# Fitting a minibinder to an AAA-ATPase

Let's begin with the surface our binder covers. On the target, an AAA-ATPase, a loop leads into a helix bearing alanine, valine and isoleucine side chains, and nearby runs a strand with two aromatic residues. Our minibinder, 87 residues long, lays its first strand along that strand and rests its first helix against both elements. The structures and binding effects here are all computed, not measured, and may be mistaken.

Here is the target: MGAVTLVGDRQTGKTHGLLAVAVADAIRGRRVVYQAQTLTVAYDHMRDVAEMIPETLIRRVSRTNGKYRIELFNGGVVWFRSHGQEALPASRRIDTYLLDDWASSWVPKAASAAEFLYVAQMAEDA

And here is the starting binder: MFKMTVFRKLKGARAKYDVEIEPSEDGDGDILRLIITATVKYDDSDEEKEKELEAEVEDDPMSLSGKLQDLFYDAVFKNLGVKEIER

Modelled complex:
Amino acid sequence: MGAVTLVGDRQTGKTHGLLAVAVADAIRGRRVVYQAQTLTVAYDHMRDVAEMIPETLIRRVSRTNGKYRIELFNGGVVWFRSHGQEALPASRRIDTYLLDDWASSWVPKAASAAEFLYVAQMAEDA
Amino acid sequence: MFKMTVFRKLKGARAKYDVEIEPSEDGDGDILRLIITATVKYDDSDEEKEKELEAEVEDDPMSLSGKLQDLFYDAVFKNLGVKEIER
């Protein structure tokens, strides 16, 4: 039996899929937002994404004042936010917006402006 | 199975992709099966067009994302005949 994470469940294929998109798009130089239910969850997934990106590509991992992001040397970036946080300042150009565990039929304005918007809804059943 | 919905902005239309990702039955655990249902709605019509595509891909970030982008493009521009690429 492998290690069990402190967040308990590593089961969500939807989260894994979204994190894979975040990694790949950032490596392609795209500006990515990943938004989770809470800031704690977003931070955990920032750690996951940082482990998935070759360390030599990462320029900086920032944790300042809950403003979590991973910056790559090629200009790619992933911001990690909670559902409760305001969107990024201004209608900043975001190429890929990833909404995890989203329960609403509406989406944030910044998300609707992105070139691609990925929505993983709250799980209904197994 | 993992499902997500992807929205894509197009000129004069909107694309929606219903994505299903699951382990491939034929793989040794490293292959994913992707099923994409693309729906295009034109701004000036009530008609919707739909196309389903599927593929297999290795379970790593670059391969998965790359294959998804290929399927997104093929479904809308090659299969449903959307004429111009906006991006």

At the outset, binder residues T5 and F7 form backbone hydrogen bonds with target V119 and L117, while binder P61, M62 and S65 face the target helix. We compare each candidate with the parent sequence, meaning the best design so far. Residues belong to the binder unless I assign them to the target.

## 1. R8->F and F72->V

We start with R8->F in the first strand and F72->V in the helix, and the predicted effect is strongly negative. In the parent, R8 lies against target F116, and F72 against target F116 and Y118. The candidate cannot be placed reliably on the target. Valine may be too short to reach those rings, but either change could be responsible.

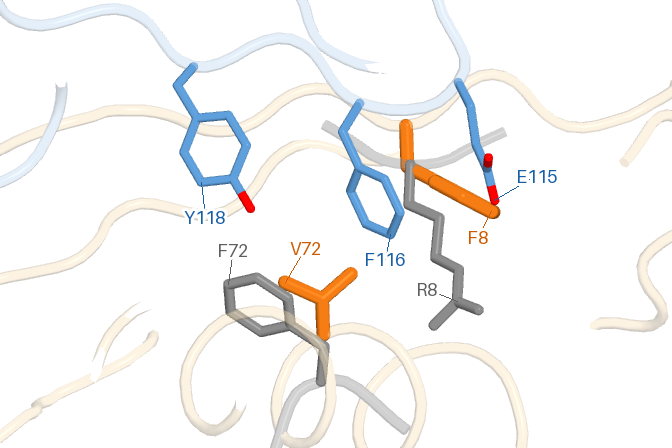
R8->F and F72->V, with old side chains in gray, new ones in orange, and target E115, F116 and Y118 in blue. Only one of the repeated predictions is pictured each time, with dashes for its possible hydrogen bonds; the text counts only contacts that most of the models share.

## 2. V6->I

V6->I, in the first strand, is predicted to impair binding severely. Valine sits against target Y118, and with isoleucine no dependable complex emerges. The difference is a single methylene group, which suggests there is very little room here.

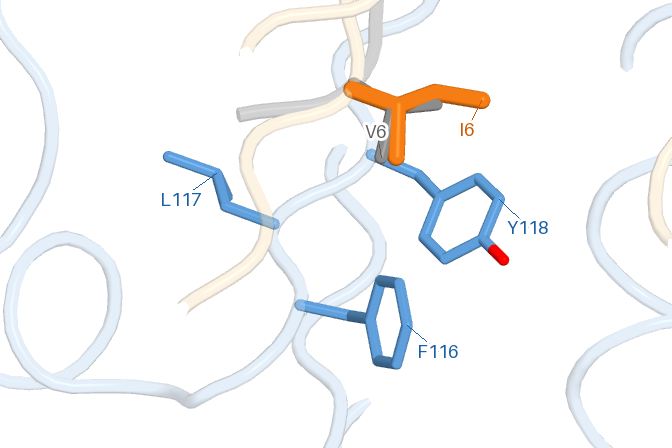
V6->I beside target F116, L117 and Y118.

## 3. P61->I

In the helix, P61->I is predicted to be neutral. Isoleucine keeps proline's contacts with target A20 and V23 but loses target M52, while elsewhere K9 reaches target A113. Either nonpolar side chain seems to suit this patch. The parent sequence stays.

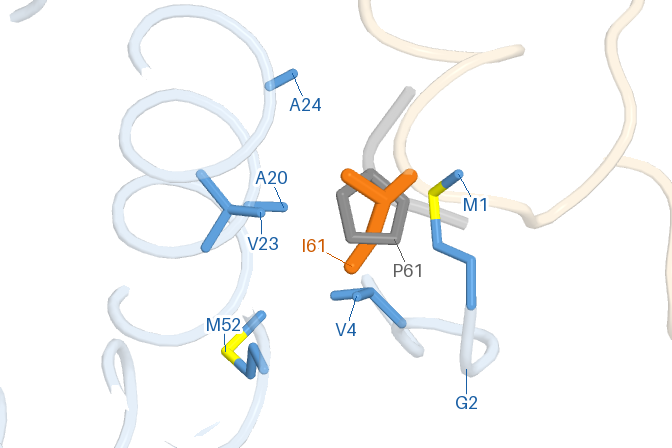
P61->I among target residues including A20, V23, A24 and M52.

## 4. R8->Q and Q69->L

Now we combine R8->Q in the first strand with Q69->L in the helix, and the modelled interface improves. Glutamine at position 8 rests on target F116, as arginine does. Position 69 trades a hydrogen bond to target Y118 for nonpolar contact with target F116. Covering that ring with leucine may be worth more than the bond, though we cannot separate the two changes. Both enter the parent sequence.

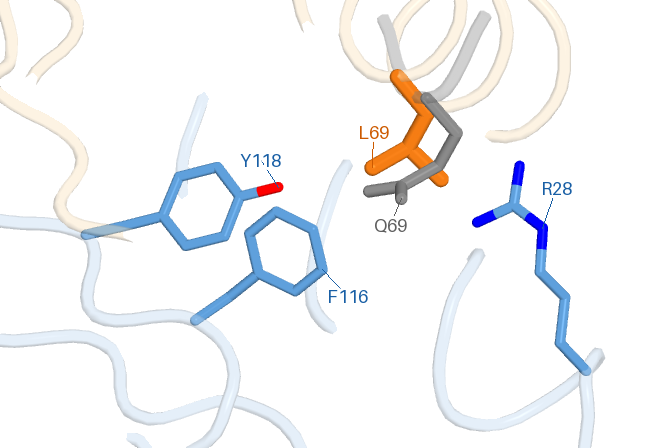
Q69->L with target R28, F116 and Y118.

## 5. K3->R

With K3->R, in the first strand, predicted binding is about the same. Both side chains are long and positively charged, and both only graze target A120, so the target probably sees little difference. We keep lysine.

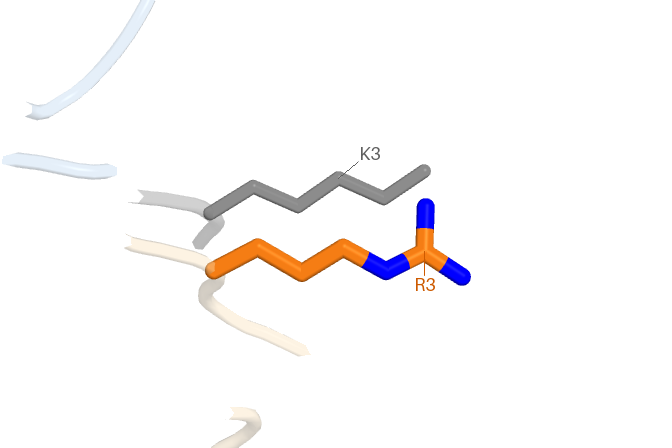
K3->R, with no target residue near enough to draw.

## 6. F7->E

F7->E, also in the first strand, is predicted to be deleterious. The backbone pairing with target L117 survives, but the ring's packing against target L117 and V119 goes. A charged carboxylate is presumably a poor cover for those hydrocarbon side chains. I21 and L32 now reach target V7, and D59 hydrogen-bonds to the backbone of target L6, yet these gains apparently do not compensate.

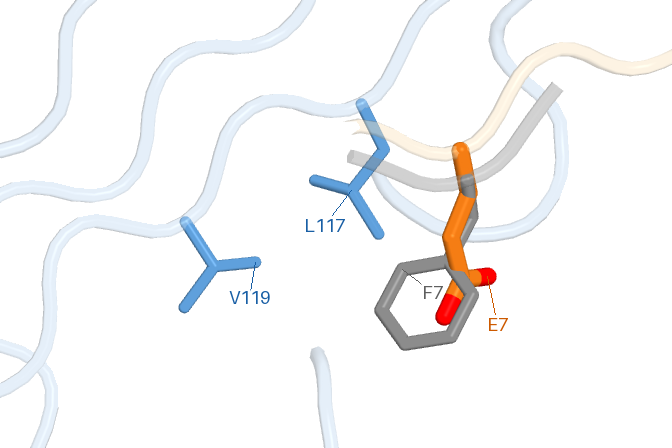
F7->E next to target L117 and V119.

## 7. R14->K

R14->K, in the second strand, has a neutral predicted effect. Neither residue makes lasting contact with the target, and the charge is conserved, which fits that result. The parent keeps arginine.

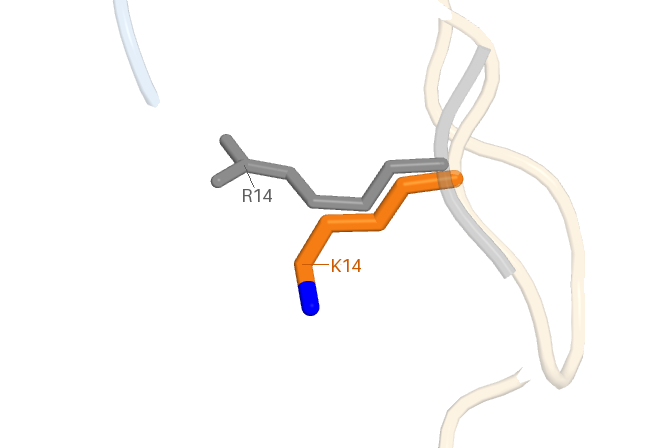
R14->K, with no target residue within drawing range.

## 8. V57->S

The candidate carrying V57->S, in the fourth strand, outperforms the parent in silico. Neither valine nor the smaller, polar serine engages the target consistently, so the contacts do not explain the gain. S57 joins Q8 and L69 in the parent sequence.

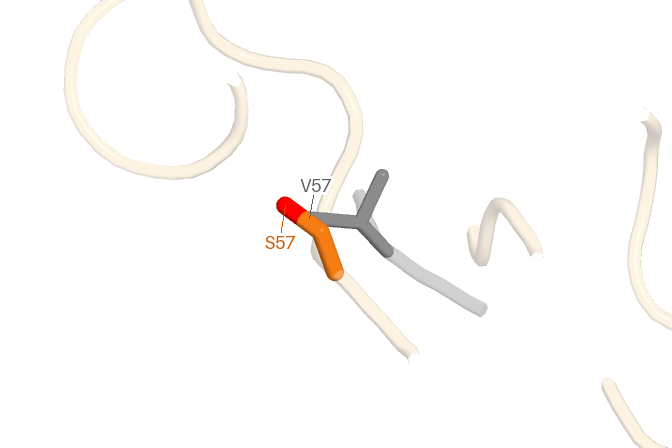
V57->S, with no target residue close enough to appear.

## 9. L64->Q

Back in the helix, L64->Q is predicted to be strongly deleterious. Leucine only brushes target L6 and A20, yet with glutamine the binder finds no convincing position. Perhaps leucine supports the binder's own fold, or occupies a nonpolar space where an amide lacks hydrogen-bond partners.

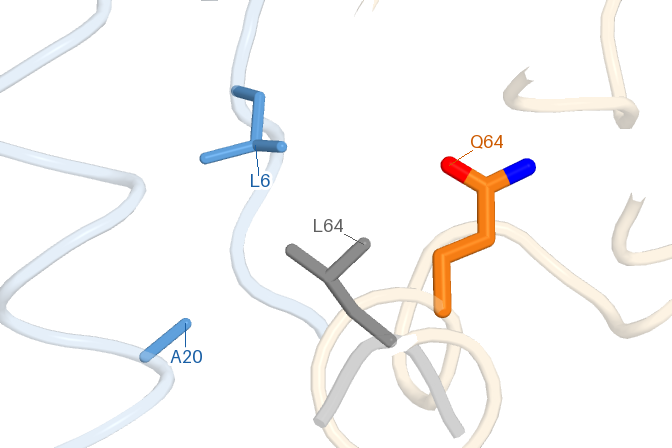
L64->Q laid onto the earlier design's pose, with target L6 and A20.

## 10. F2->H and F72->V

Pair F2->H in the first strand with F72->V in the helix, and the candidate underperforms badly in silico. In the parent, F2 lies over target G13, K14 and G17, and F72 meets target F116 and Y118. The new complex is too uncertain to read. F72->V also appears in candidate 1, which makes it a suspect, although neither candidate isolates it.

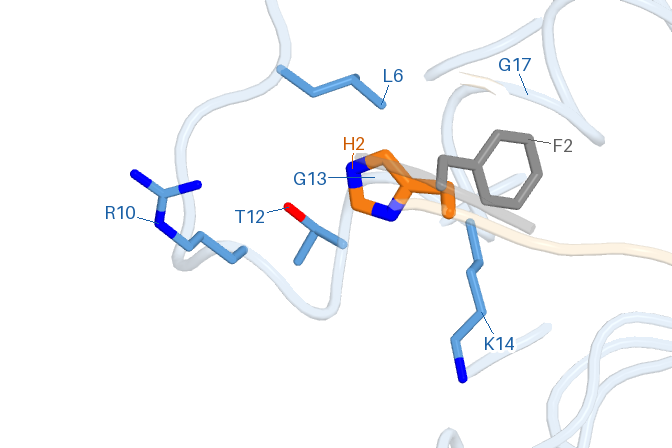
F2->H near target residues including G13, K14 and G17.

## 11. Q8->L

With Q8->L, in the first strand, the modelled interface deteriorates. Leucine still touches target F116, as glutamine does, and Y73 now joins it on that ring. These contacts offer no clear reason for the loss, but notice that adding nonpolar surface around an aromatic residue does not guarantee a better prediction. Glutamine stays.

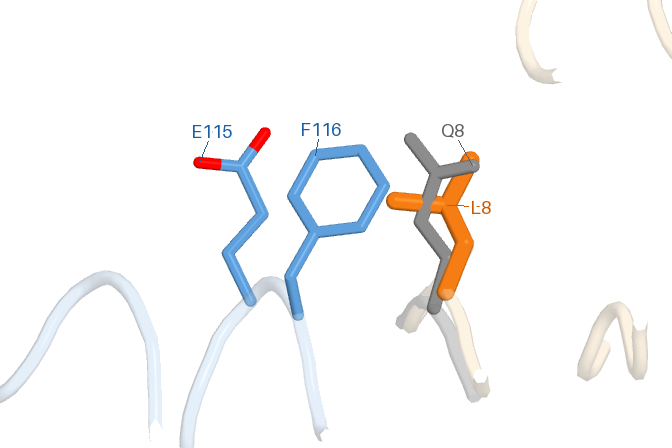
Q8->L alongside target E115 and F116.

## 12. F2->Q and Y42->F

F2->Q in the first strand, together with Y42->F in the third, is predicted to be beneficial. Where phenylalanine covers target G13, K14 and G17, glutamine hydrogen-bonds to the backbone of target T15 and G17 and leans on target H16. The binder shifts, bringing M4 against target G17 and L18, while M62 loses contact with target R28.

An amide can both donate and accept hydrogen bonds, which plausibly suits the backbone where the target's loop becomes helix. Position 42 has no persistent target contact before or after, but we cannot rule out its contribution. Both changes pass into the parent sequence.

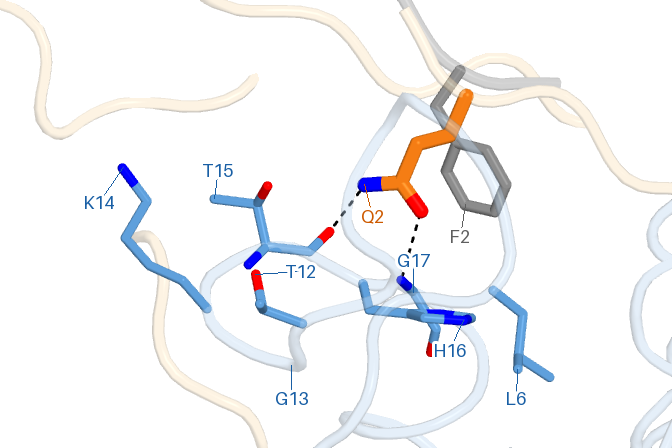
F2->Q with target residues including K14, T15, H16 and G17.

## 13. Q8->A and M62->D

For Q8->A in the first strand with M62->D in the helix, the predicted effect is sharply negative. The parent's Q8 contacts target F116, and its M62 contacts target A24 and I27. The candidate yields no trustworthy arrangement. Alanine has less reach, and aspartate would bring charge to a nonpolar patch, so either could be costly.

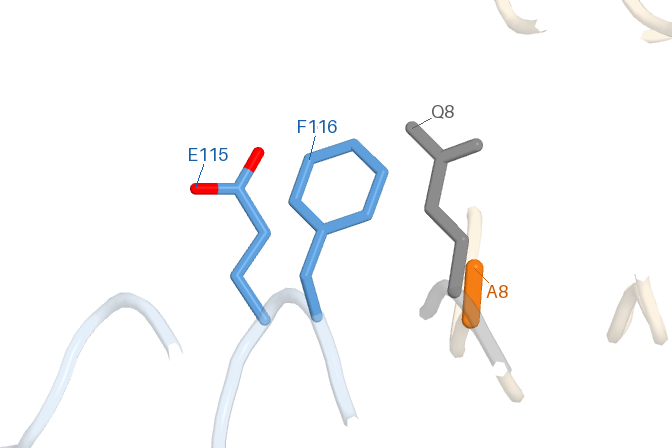
Q8->A superimposed on the earlier design's pose, with target E115 and F116.

## 14. K3->F and M62->F

K3->F in the first strand and M62->F in the helix are together predicted to impair binding greatly. K3 hardly reaches target A120, whereas M62 nestles against target A24 and I27. With both replaced, the binder's placement is unresolved. A rigid ring may not fit where flexible methionine does, though the change at position 3 could also matter.

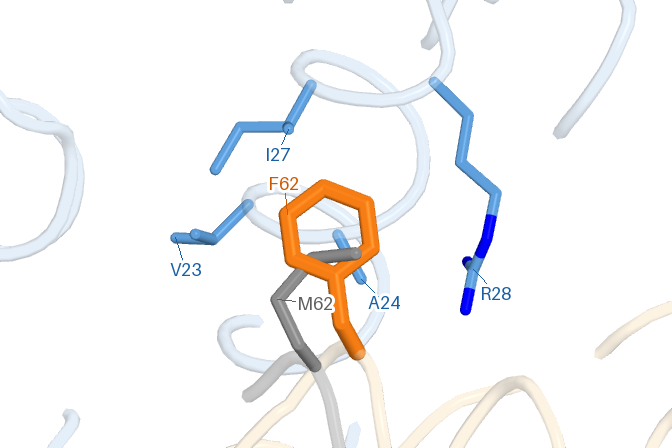
M62->F overlaid on the earlier design's pose, with target V23, A24, I27 and R28.

## 15. T5->N and M62->D

Combining T5->N in the first strand with M62->D in the helix is predicted to be highly deleterious. In the parent, T5 pairs with the backbone of target V119, and M62 covers target A24 and I27. We get no credible complex to compare. Asparagine generally favors strands less than threonine does, and aspartate again looks ill suited to that patch. Suspicion falls on replacing M62, but each such candidate carries a second change.

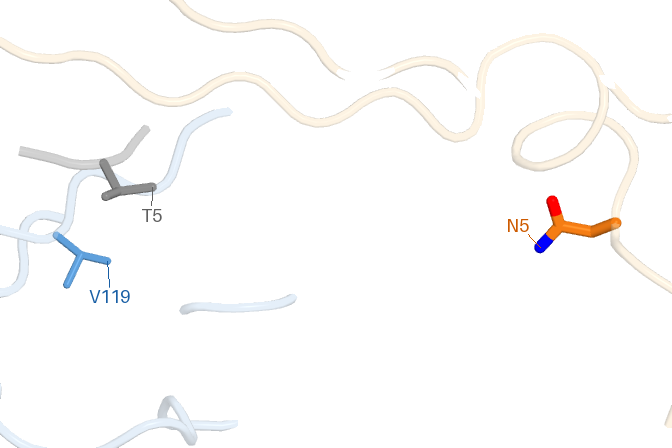
T5->N placed on the earlier design's pose, with target V119.

## 16. M4->Y and K9->T

With M4->Y and K9->T, both in the first strand, the candidate underperforms in silico. Tyrosine keeps methionine's contacts with target G17 and L18, adds target K14 and A120, and hydrogen-bonds to the backbone of target K14 and G17, but it gives up target Y118. Threonine keeps lysine's backbone pairing with target E115 and removes a like charge near target R93, but loses both a hydrogen bond and packing with target A113.

Elsewhere, Q2 exchanges target T15 and H16 for target G13, M62 regains target R28, and F72 leaves target Y118. The losses seem to outweigh the gains, though we cannot assign the result to one change.

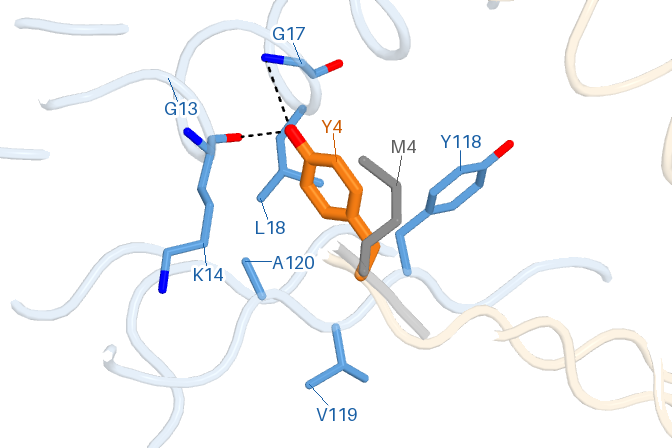
M4->Y amid target residues including K14, G17, L18, Y118 and A120.

## 17. K9->G

K9->G, in the first strand, has a large negative predicted effect. The parent's K9 touches target A113, hydrogen-bonds to its backbone, and pairs with the backbone of target E115. Glycine would remove any repulsion from target R93, yet no well-defined complex results. Its flexibility and missing side chain may loosen the strand, which would fit the milder loss in the candidate containing threonine.

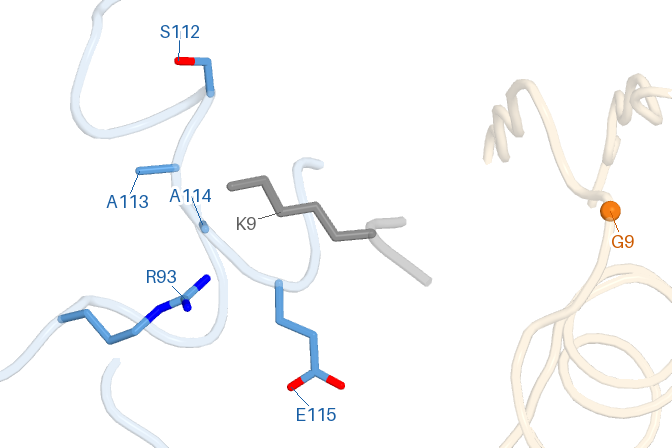
K9->G set onto the earlier design's pose, with target residues including R93, A113 and E115.

## What this target asks of a binder

The best design is candidate 12, which carries F2->Q, R8->Q, Y42->F, V57->S and Q69->L. It far outperforms the starting binder in silico, and its interface is modelled with confidence.

Here is its sequence: MQKMTVFQKLKGARAKYDVEIEPSEDGDGDILRLIITATVKFDDSDEEKEKELEAESEDDPMSLSGKLLDLFYDAVFKNLGVKEIER

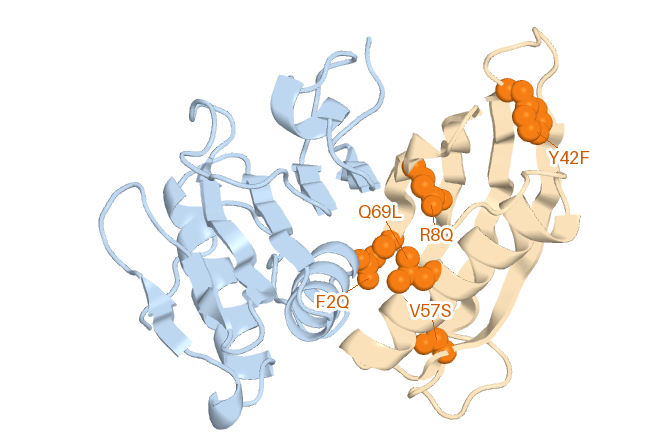
The whole final complex, with the target in pale blue, the binder in pale orange, and side chains that differ from the start as orange spheres.

So what do the predictions favor? First, they favor a binder strand whose backbone pairs through T5, F7 and K9 with target V119, L117 and E115, with a nonpolar ring at position 7. Second, they favor covering the target's aromatic residues: M4, V6 and F72 meet target Y118, while Q8, L69 and F72 meet target F116.

Third, they favor nonpolar side chains at positions 61, 62 and 64 against the target helix, with S65 hydrogen-bonding to target R28 and Q2 offering an amide to the backbone at that helix's start. Serine at 57 is also favored, for reasons the contacts leave open.

The predictions argue against extra bulk at position 6, glutamate at 7, leucine at 8, glycine at 9 and glutamine at 64. They also favor leaving M62 and F72 in place, although that advice rests on paired changes alone.